# Designing a minibinder against a winged helix-turn-helix regulator

The target is a winged helix-turn-helix transcriptional regulator from Nitrososphaerota.

Target sequence: MPVDLDDTDVAILKSLMEDGRKSFRAISREISVSTPTVKAHYERLVNMGLIKAVKPEIDVSKIAGPGRDLFKGPVTKKVRLEGLKVKIKCEFCGGPVHGAPKVLRFAGLERFFCCTSCRNGYREKYAGRIQSLVEQHKRRPSR

Starting binder: DEITLIYRKKGPSRRMIRDLLLIGVYLMRELGVRVIIEFPEEDRRIRQTYNPEENEVDISFEPLQ

This is the structural model for those sequences.
């Protein structure tokens, strides 16, 4: 199932990975995007199945009185990334990378290889594309 | 099943690529799917598979074309 993600979509998904019960206003403040925009993107992400549908939000900051702490608690699942092992394949030959990869860095990007020969082969085969990305990276957009 | 995440802007930053990879890991763990990430402007596809028993992600790279 193909899903197009823009910068706002990625920012919302990251914010919800920390705490899936954040209000739209909280996300709006965190990522500096209007609340209506956050809501529109969130609903699209739910409809596409990237976010499990959740109950209507209750903003726990508005619950008062002695029982309010019963509704607090960690809801984030970010700790599940702790201890993650990441294996990669060489970007030139497709073989496994054992130990420290050989790295090619350009235009703020990284490419990973099993050996120096593959890194050199990649640099040669994709020289034009690498140069295009380097030129594009030097052109910083004005705000 | 399989989800393909598509980022259509040119020149994704290192941070954007990392964020998409992290989202991919999250989706694989929460939904039990394989994740493909595509950068059409970079002619690049990243394939992710997850082994929950080892808490391990396998990442491979290929051109789109």
């Amino acid at each position: 199932m193909p899903v197009d993600l823009d910068d706002t979509d990625v920012a919302i998904l990251k914010s919800l990975m920390e705490d899936g019960r954040k209000s739209f206003r909280a996300i709006s403040r965190e990522i500096s995007v209007s609340t209506p925009t956050v809501k529109a993107h969130y609903e699209r992400l739910v409809n596409m199945g990237l976010i499990k549908a959740v109950k209507p939000e209750i903003d726990v900051s508005k619950i008062a009185g002695p029982g309010r702490d019963l509704f607090k608690g960690p809801v984030t699942k970010k700790v599940r990334l702790e201890g993650l092992k990441v294996k990669i394949k060489c970007e030139f030959c497709g073989g496994p990378v054992h130990g420290a990869p050989k790295v090619l860095r350009f235009a703020g990007l990284e490419r990973f290889f099993c050996c120096t020969s593959c890194r050199n082969g990649y640099r040669e085969k994709y020289a034009g594309r690498i140069q295009s990305l380097v030129e594009q990276h030097k052109r910083r957009p004005s705000r | 099943d399989e989800i393909t995440l598509i980022y259509r802007k040119k020149g994704p930053s290192r941070r954007m690529i990392r964020d998409l990879l992290l989202i991919g890991v999250y989706l694989m763990r929460e939904l039990g799917v394989r994740v493909i990430i595509e950068f059409p402007e970079e002619d690049r596809r990243i394939r992710q598979t997850y082994n929950p028993e080892e808490n391990e992600v396998d990442i491979s790279f290929e051109p789109l074309q």

Every structure and every effect on binding described here is a computer prediction, not a measurement.

## G11R and D58E

Binder G11, in a loop, has no lasting target contact, while D58, in the last strand, forms a salt bridge with target K89. How do arginine and glutamate fare here?

Prediction: The variant is expected to bind more tightly and becomes the running best. R11 hydrogen-bonds to target Q136 and the backbones of A107 and L133, and rests against L109. E58 keeps the bridge and also lies along K89. Longer reach plausibly helps, though either mutation could be responsible.

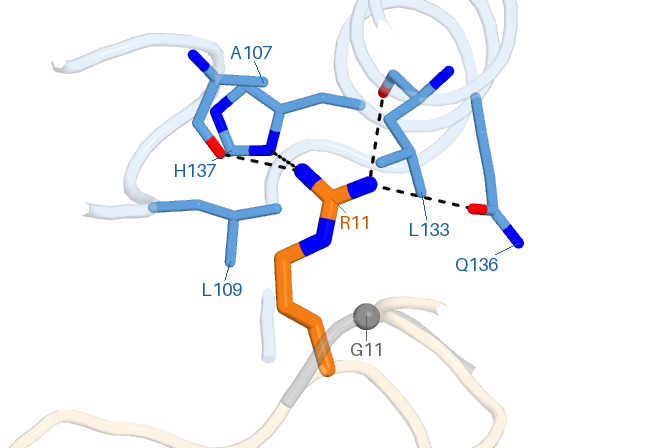
G11R near target A107, L109, L133 and Q136, with the old side chain gray, the new one orange and target residues blue. Each close-up shows one of several predicted models, with close polar atoms joined by dashes; a bond that most other predictions lack is treated as absent in the text.

## L22M

In the binder's helix, L22 touches target F71. What does a more flexible methionine do?

Prediction: Computed binding hardly changes, and the running best keeps leucine. M22 meets target M17 and L81 instead, apparently exchanging one hydrophobic contact for another.

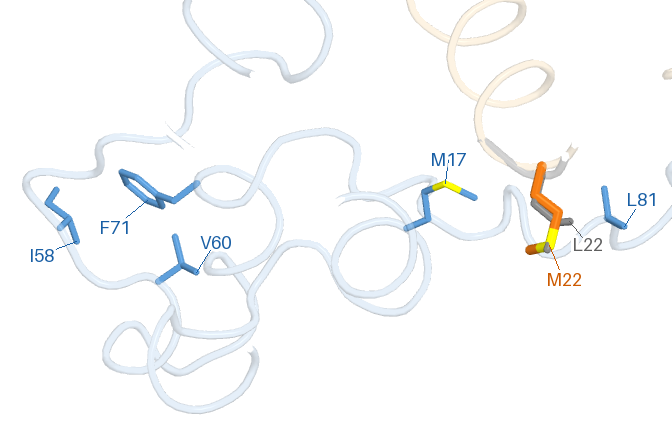
L22M with target M17, F71 and L81.

## L5R and S60L

Binder L5, in the first strand, nestles against target L5 and L50; S60, in the last, touches target K89. What follows from changing both?

Prediction: The pair is predicted to be severely damaging and is dropped. L60 still touches K89, but R5 only grazes the target, and the strand's backbone hydrogen bonds to target M1 vanish. A charge among leucines is the likelier culprit, although S60L may contribute.

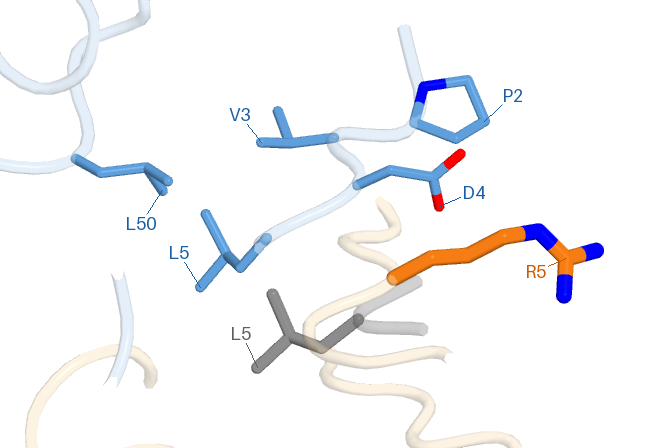
L5R with target V3, D4, L5 and L50.

## M16Q and N55G

Binder M16, in the helix, lies against target D7 and V10. N55, in the last strand, hydrogen-bonds to the backbones of target E82, G83 and K85 and touches L84. How do glutamine and glycine compare?

Prediction: This is a much poorer predicted binder, so neither mutation stays. Q16 merely brushes D7, and G55 retains only the backbone pairing with K85. Both sites lose side-chain contacts, and either loss could explain the drop.

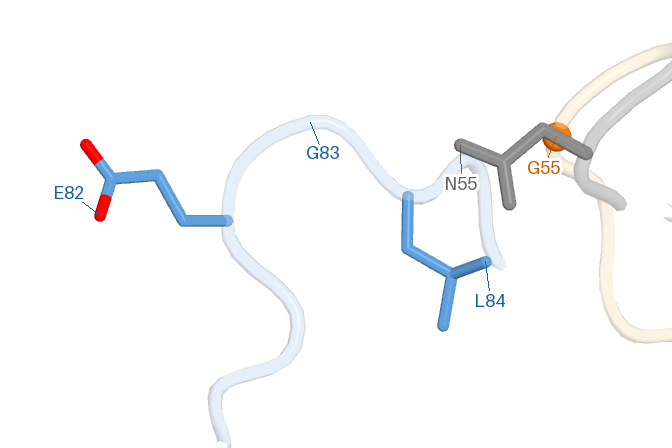
N55G with target E82, G83 and L84.

## I3N and E56D

Binder I3, in the first strand, touches target L50. E56, in the last, lies against target K85 and forms a salt bridge with K87. What is the effect of these substitutions?

Prediction: The calculation strongly disfavors the variant, and it is set aside. D56 keeps the same partners, whereas N3 loses hold of the target and the neighboring bonds to target M1 disappear. This suggests, without proving, that position 3 needs a hydrophobic side chain.

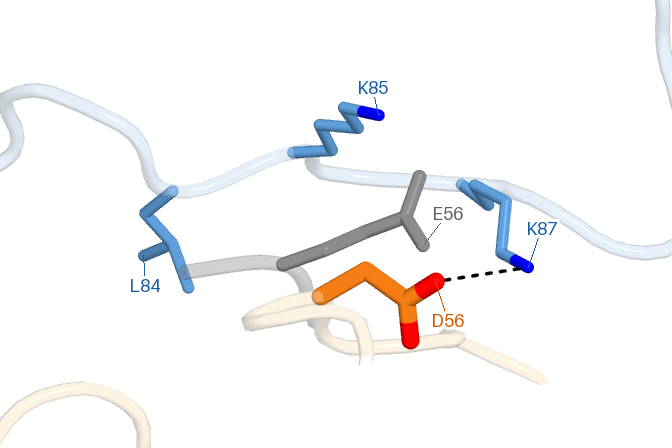
E56D with target L84, K85 and K87.

## R18Q and E42Q

Binder R18, in the helix, touches target F71 and G73 and sits near the similarly charged K14. E42, in a loop, contacts target L109 and has a salt bridge and backbone hydrogen bond with R111. What happens when both charges go?

Prediction: The variant is predicted to bind more weakly and is not kept. Q18 has no persistent partner, and Q42 retains only L109. Any relief of repulsion near K14 seems outweighed by the lost contacts.

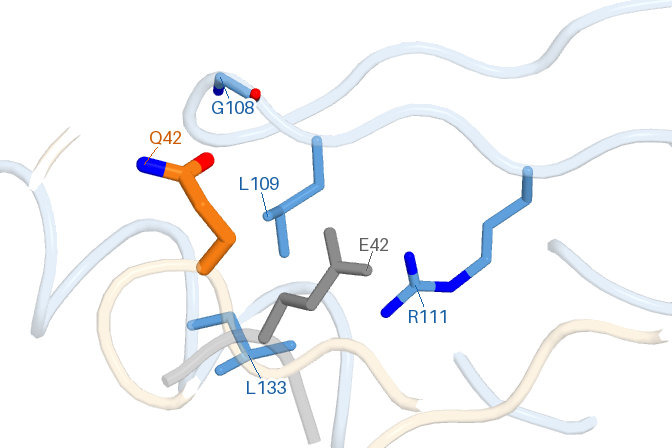
E42Q with target L109, R111 and L133.

## R29E

Late in the binder's helix, R29 touches target L81. Does reversing its charge matter?

Prediction: The mutation is predicted to be tolerated, without a gain, so R29 stays. E29 touches target V79 instead. Neither side chain forms a salt bridge with the target, which may explain the indifference.

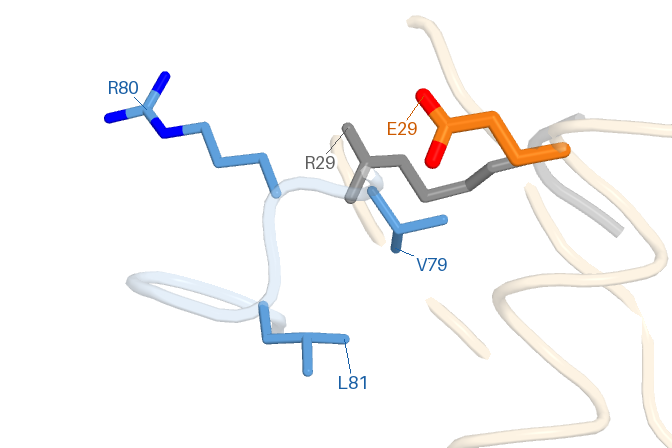
R29E with target V79, R80 and L81.

## L5T

Binder L5 contacts target L5 and L50. How does threonine, a smaller residue common in strands, fare?

Prediction: The calculation disfavors it, and leucine remains. T5 reaches target L5 but not L50, and the strand's bonds to target M1 are lost. Together with L5R, this points to a need for hydrophobic bulk.

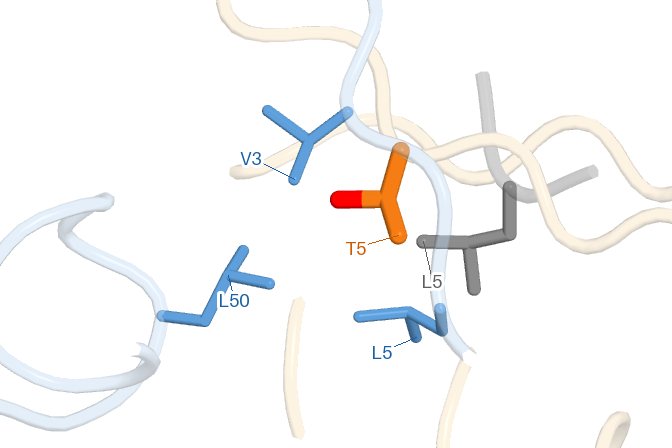
L5T with target V3, L5 and L50.

## L22F and Y50F

Binder L22 touches target F71, while Y50, in the third strand, only skims target L84. What do phenylalanines bring?

Prediction: Expected binding is about level, leaving the running best unchanged. F22 meets target L81, and F50 makes no lasting contact. The first strand's bonds to target M1 disappear here too, so their loss alone need not mean weaker predicted binding.

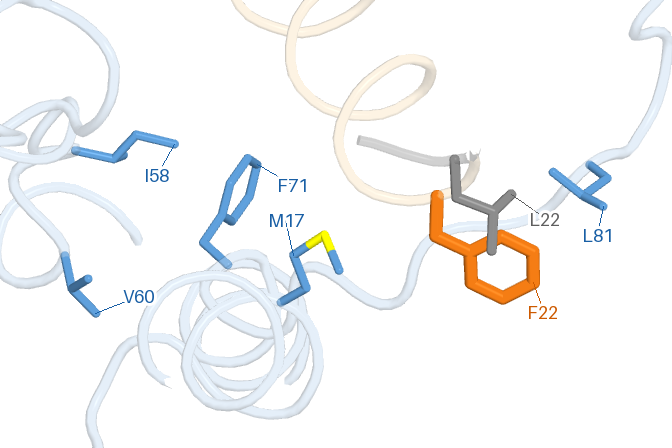
L22F with target M17, F71 and L81.

## L20F and E42D

Binder L20, in the helix, touches target V10, and E42 engages target L109 and R111. What comes of enlarging one and shortening the other?

Prediction: The pair is predicted to be advantageous and joins the running best. F20 spans target V10 and L5, while D42 preserves glutamate's interactions, including the salt bridge. Fuller coverage of the hydrophobic patch is a plausible reason, but neither mutation is tested alone.

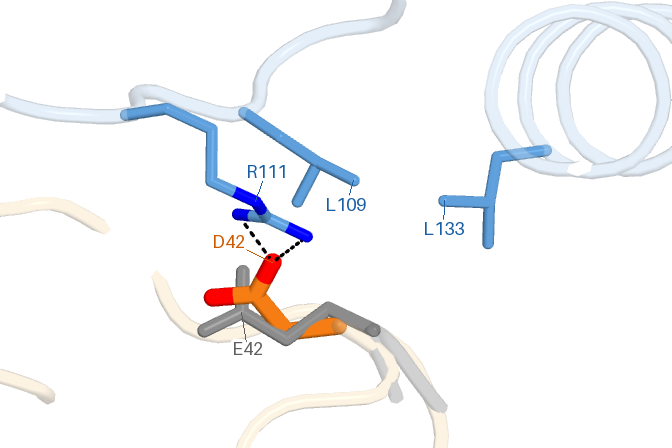
E42D with target L109, R111 and L133.

## E2I and F20D

Binder E2, in the first strand, pairs through its backbone with target M1, and F20 covers target L5 and V10. How does the design respond to isoleucine and aspartate?

Prediction: Modelled binding is far weaker, and both mutations are discarded. Neither new residue holds a target contact. Aspartate is probably a poor match for leucine and valine, though E2I may share the blame.

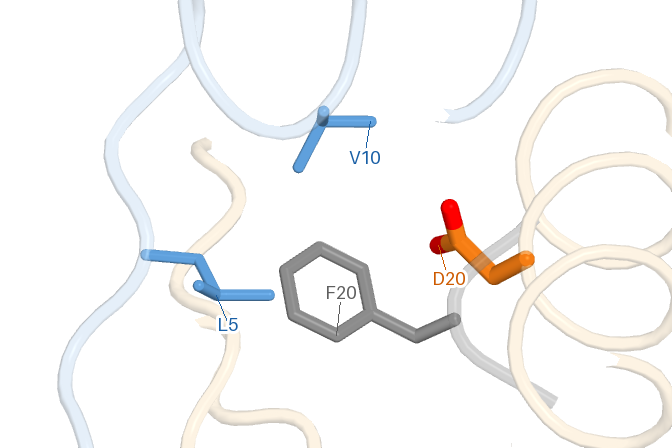
F20D with target L5 and V10.

## E54K and P63S

Binder E54, in a loop, forms a salt bridge with target K85. P63, ending the last strand, rests on target Y126. What do lysine and serine change?

Prediction: The result is a poorer predicted binder and is not carried forward. Both contacts disappear. Lysine cannot form a salt bridge with another lysine, and serine offers tyrosine less nonpolar surface; either could account for the decline.

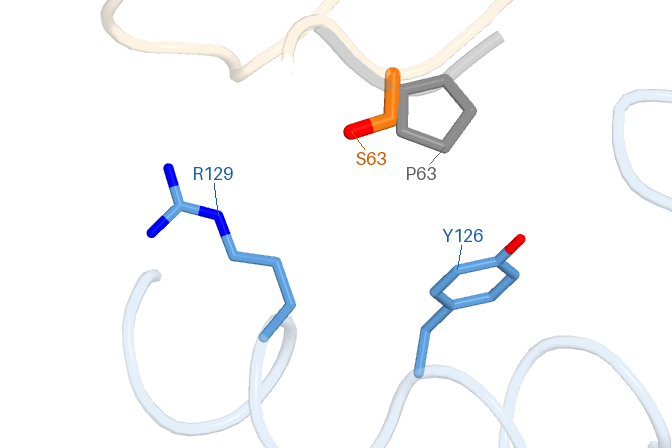
P63S with target Y126 and R129.

## L22D and L64H

In the running best, binder L22 now touches target L81, while L64, in the tail, has no regular target partner. How do polar replacements fare?

Prediction: The calculation favors this variant, which becomes the running best. D22 forms a salt bridge with target K14, and H64 stays uninvolved. Charge pairing may supply something that leucine, methionine and phenylalanine cannot at position 22.

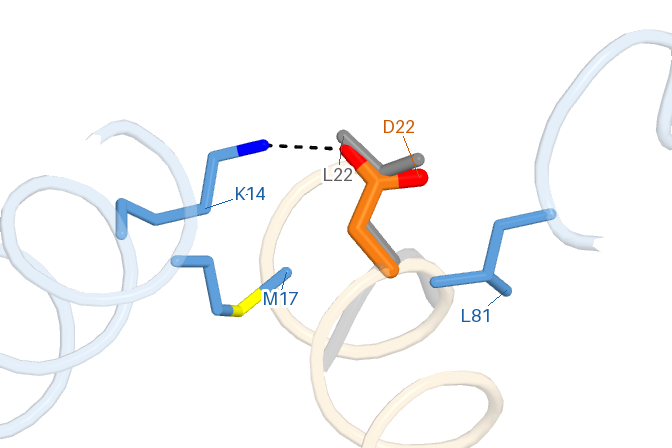
L22D with target K14, M17 and L81.

## H64L

Binder H64 makes no sustained contact with the target. What does restoring leucine do?

Prediction: The variant is predicted to bind more tightly and takes over as the running best. L64 has no lasting partner either, so its own contacts do not explain the gain. Elsewhere, binder R18 gains a hydrogen bond to the backbone of target L84, and binder F61 meets target F112. Undoing L64H also isolates L22D as the source of the previous improvement.

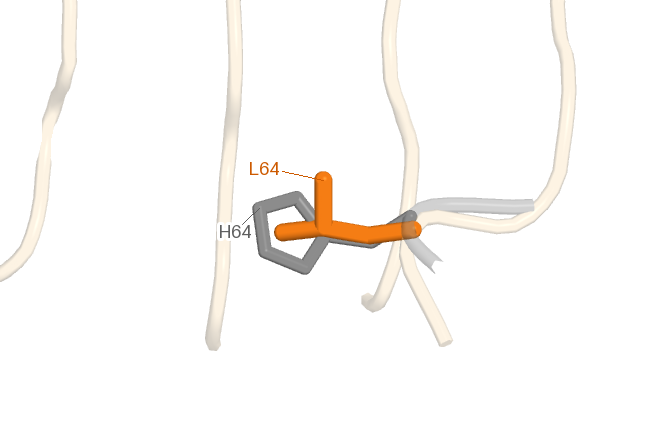
H64L, with no target residue close enough to be drawn.

## Y7R and D43W

Binder Y7, in the first strand, hydrogen-bonds to target D7. D43, in the third, forms a salt bridge with target R129 and touches L133. How do arginine and tryptophan compare?

Prediction: The pair is predicted to be damaging and is left behind. R7 forms a salt bridge with D7, touches target D6 and hydrogen-bonds to the target's L5 backbone. W43 lies against target Y126 and R129. These gains may not repay the lost bridge to R129 and the loosened contact with target M1.

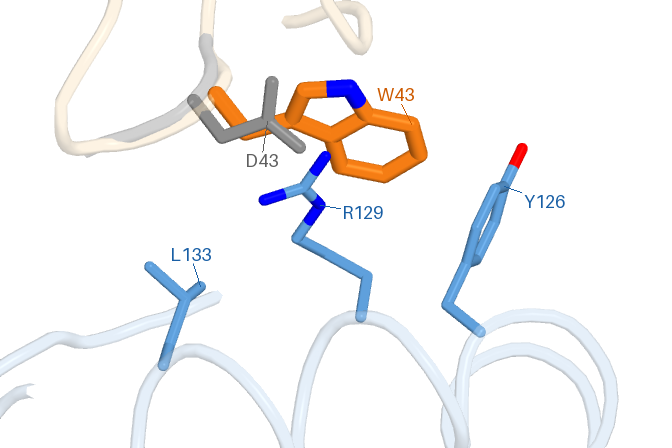
D43W with target Y126, R129 and L133.

## I23L

In the binder's helix, I23 fits against target V10, L13 and K14. Does its isomer behave differently?

Prediction: Leucine gives a poorer predicted binder, so isoleucine stays. L23 retains only L13, and binder D22 loses its bridge to K14. The side chain's shape appears to matter as well as its hydrophobicity.

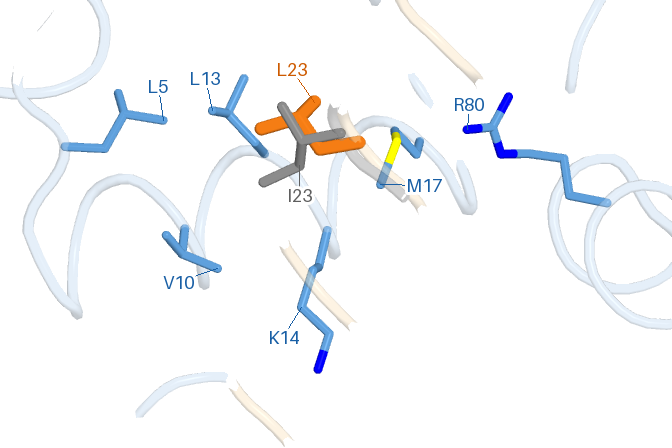
I23L with target V10, L13 and K14.

## I6N

Binder I6, in the first strand, pairs through its backbone with target V3 and L5 and leans on D4. What does asparagine do here?

Prediction: The variant is expected to bind more weakly and is not adopted. N6 keeps the same partners, so its contacts do not explain the result. Asparagine's lower tendency to form strands is one possibility.

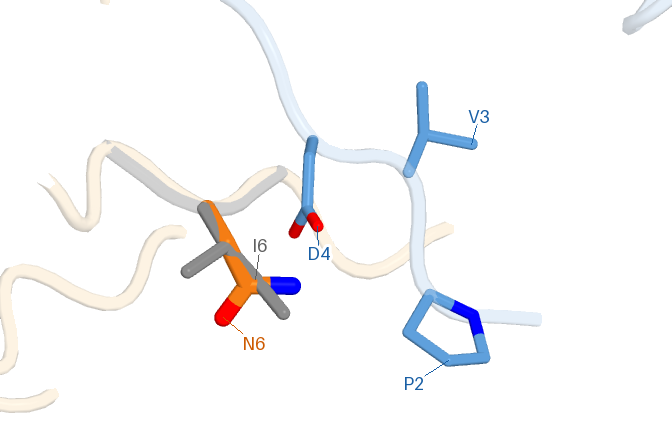
I6N with target P2, V3 and D4.

## The final design

The best design overall is the H64L variant, which differs from the start by G11R, L20F, L22D, E42D and D58E. It is predicted to bind much more tightly than the starting binder, and its interface is modelled with confidence.

Final binder: DEITLIYRKKRPSRRMIRDFLDIGVYLMRELGVRVIIEFPEDDRRIRQTYNPEENEVEISFEPLQ

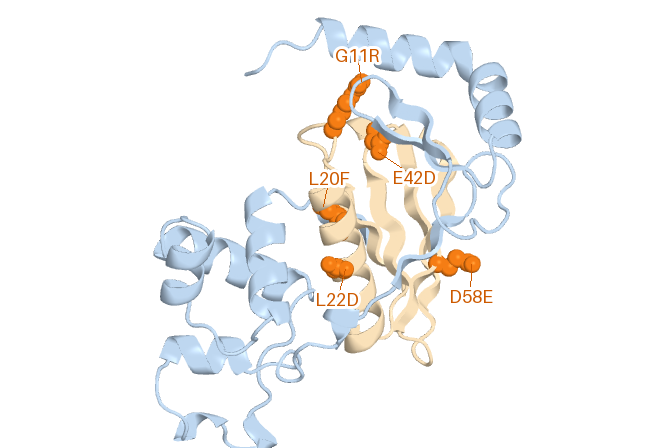
The final complex, with the target pale blue, the binder pale orange and side chains that differ from the start as orange spheres.

## What this target wants from a binder

The predictions favor a binder that pairs strands with two stretches of the target: binder residues 2 to 6 with target M1 to L5, and binder residues 55 to 59 with target K85 to K89. In the first strand, they prefer leucine at 5, isoleucine at 6 and probably a hydrophobic residue at 3. The last strand keeps N55 beside target L84, with acids at 56 and 58 facing target K87 and K89.

Along the binder's helix, the calculation favors isoleucine at 23 against target V10, L13 and K14, and aspartate at 22 to pair with K14. Position 29 accepts either charge.

Other preferences rest on paired mutations and are less certain: a large hydrophobic residue at binder position 20 over target L5 and V10, arginine at 11 reaching target A107 and L133, and acids at 42 and 43 for target R111 and R129.

The predictions argue against polar or charged residues on the hydrophobic patches, removing the acids that meet the target's lysines and arginines, and assuming that a similar side chain will fit equally well.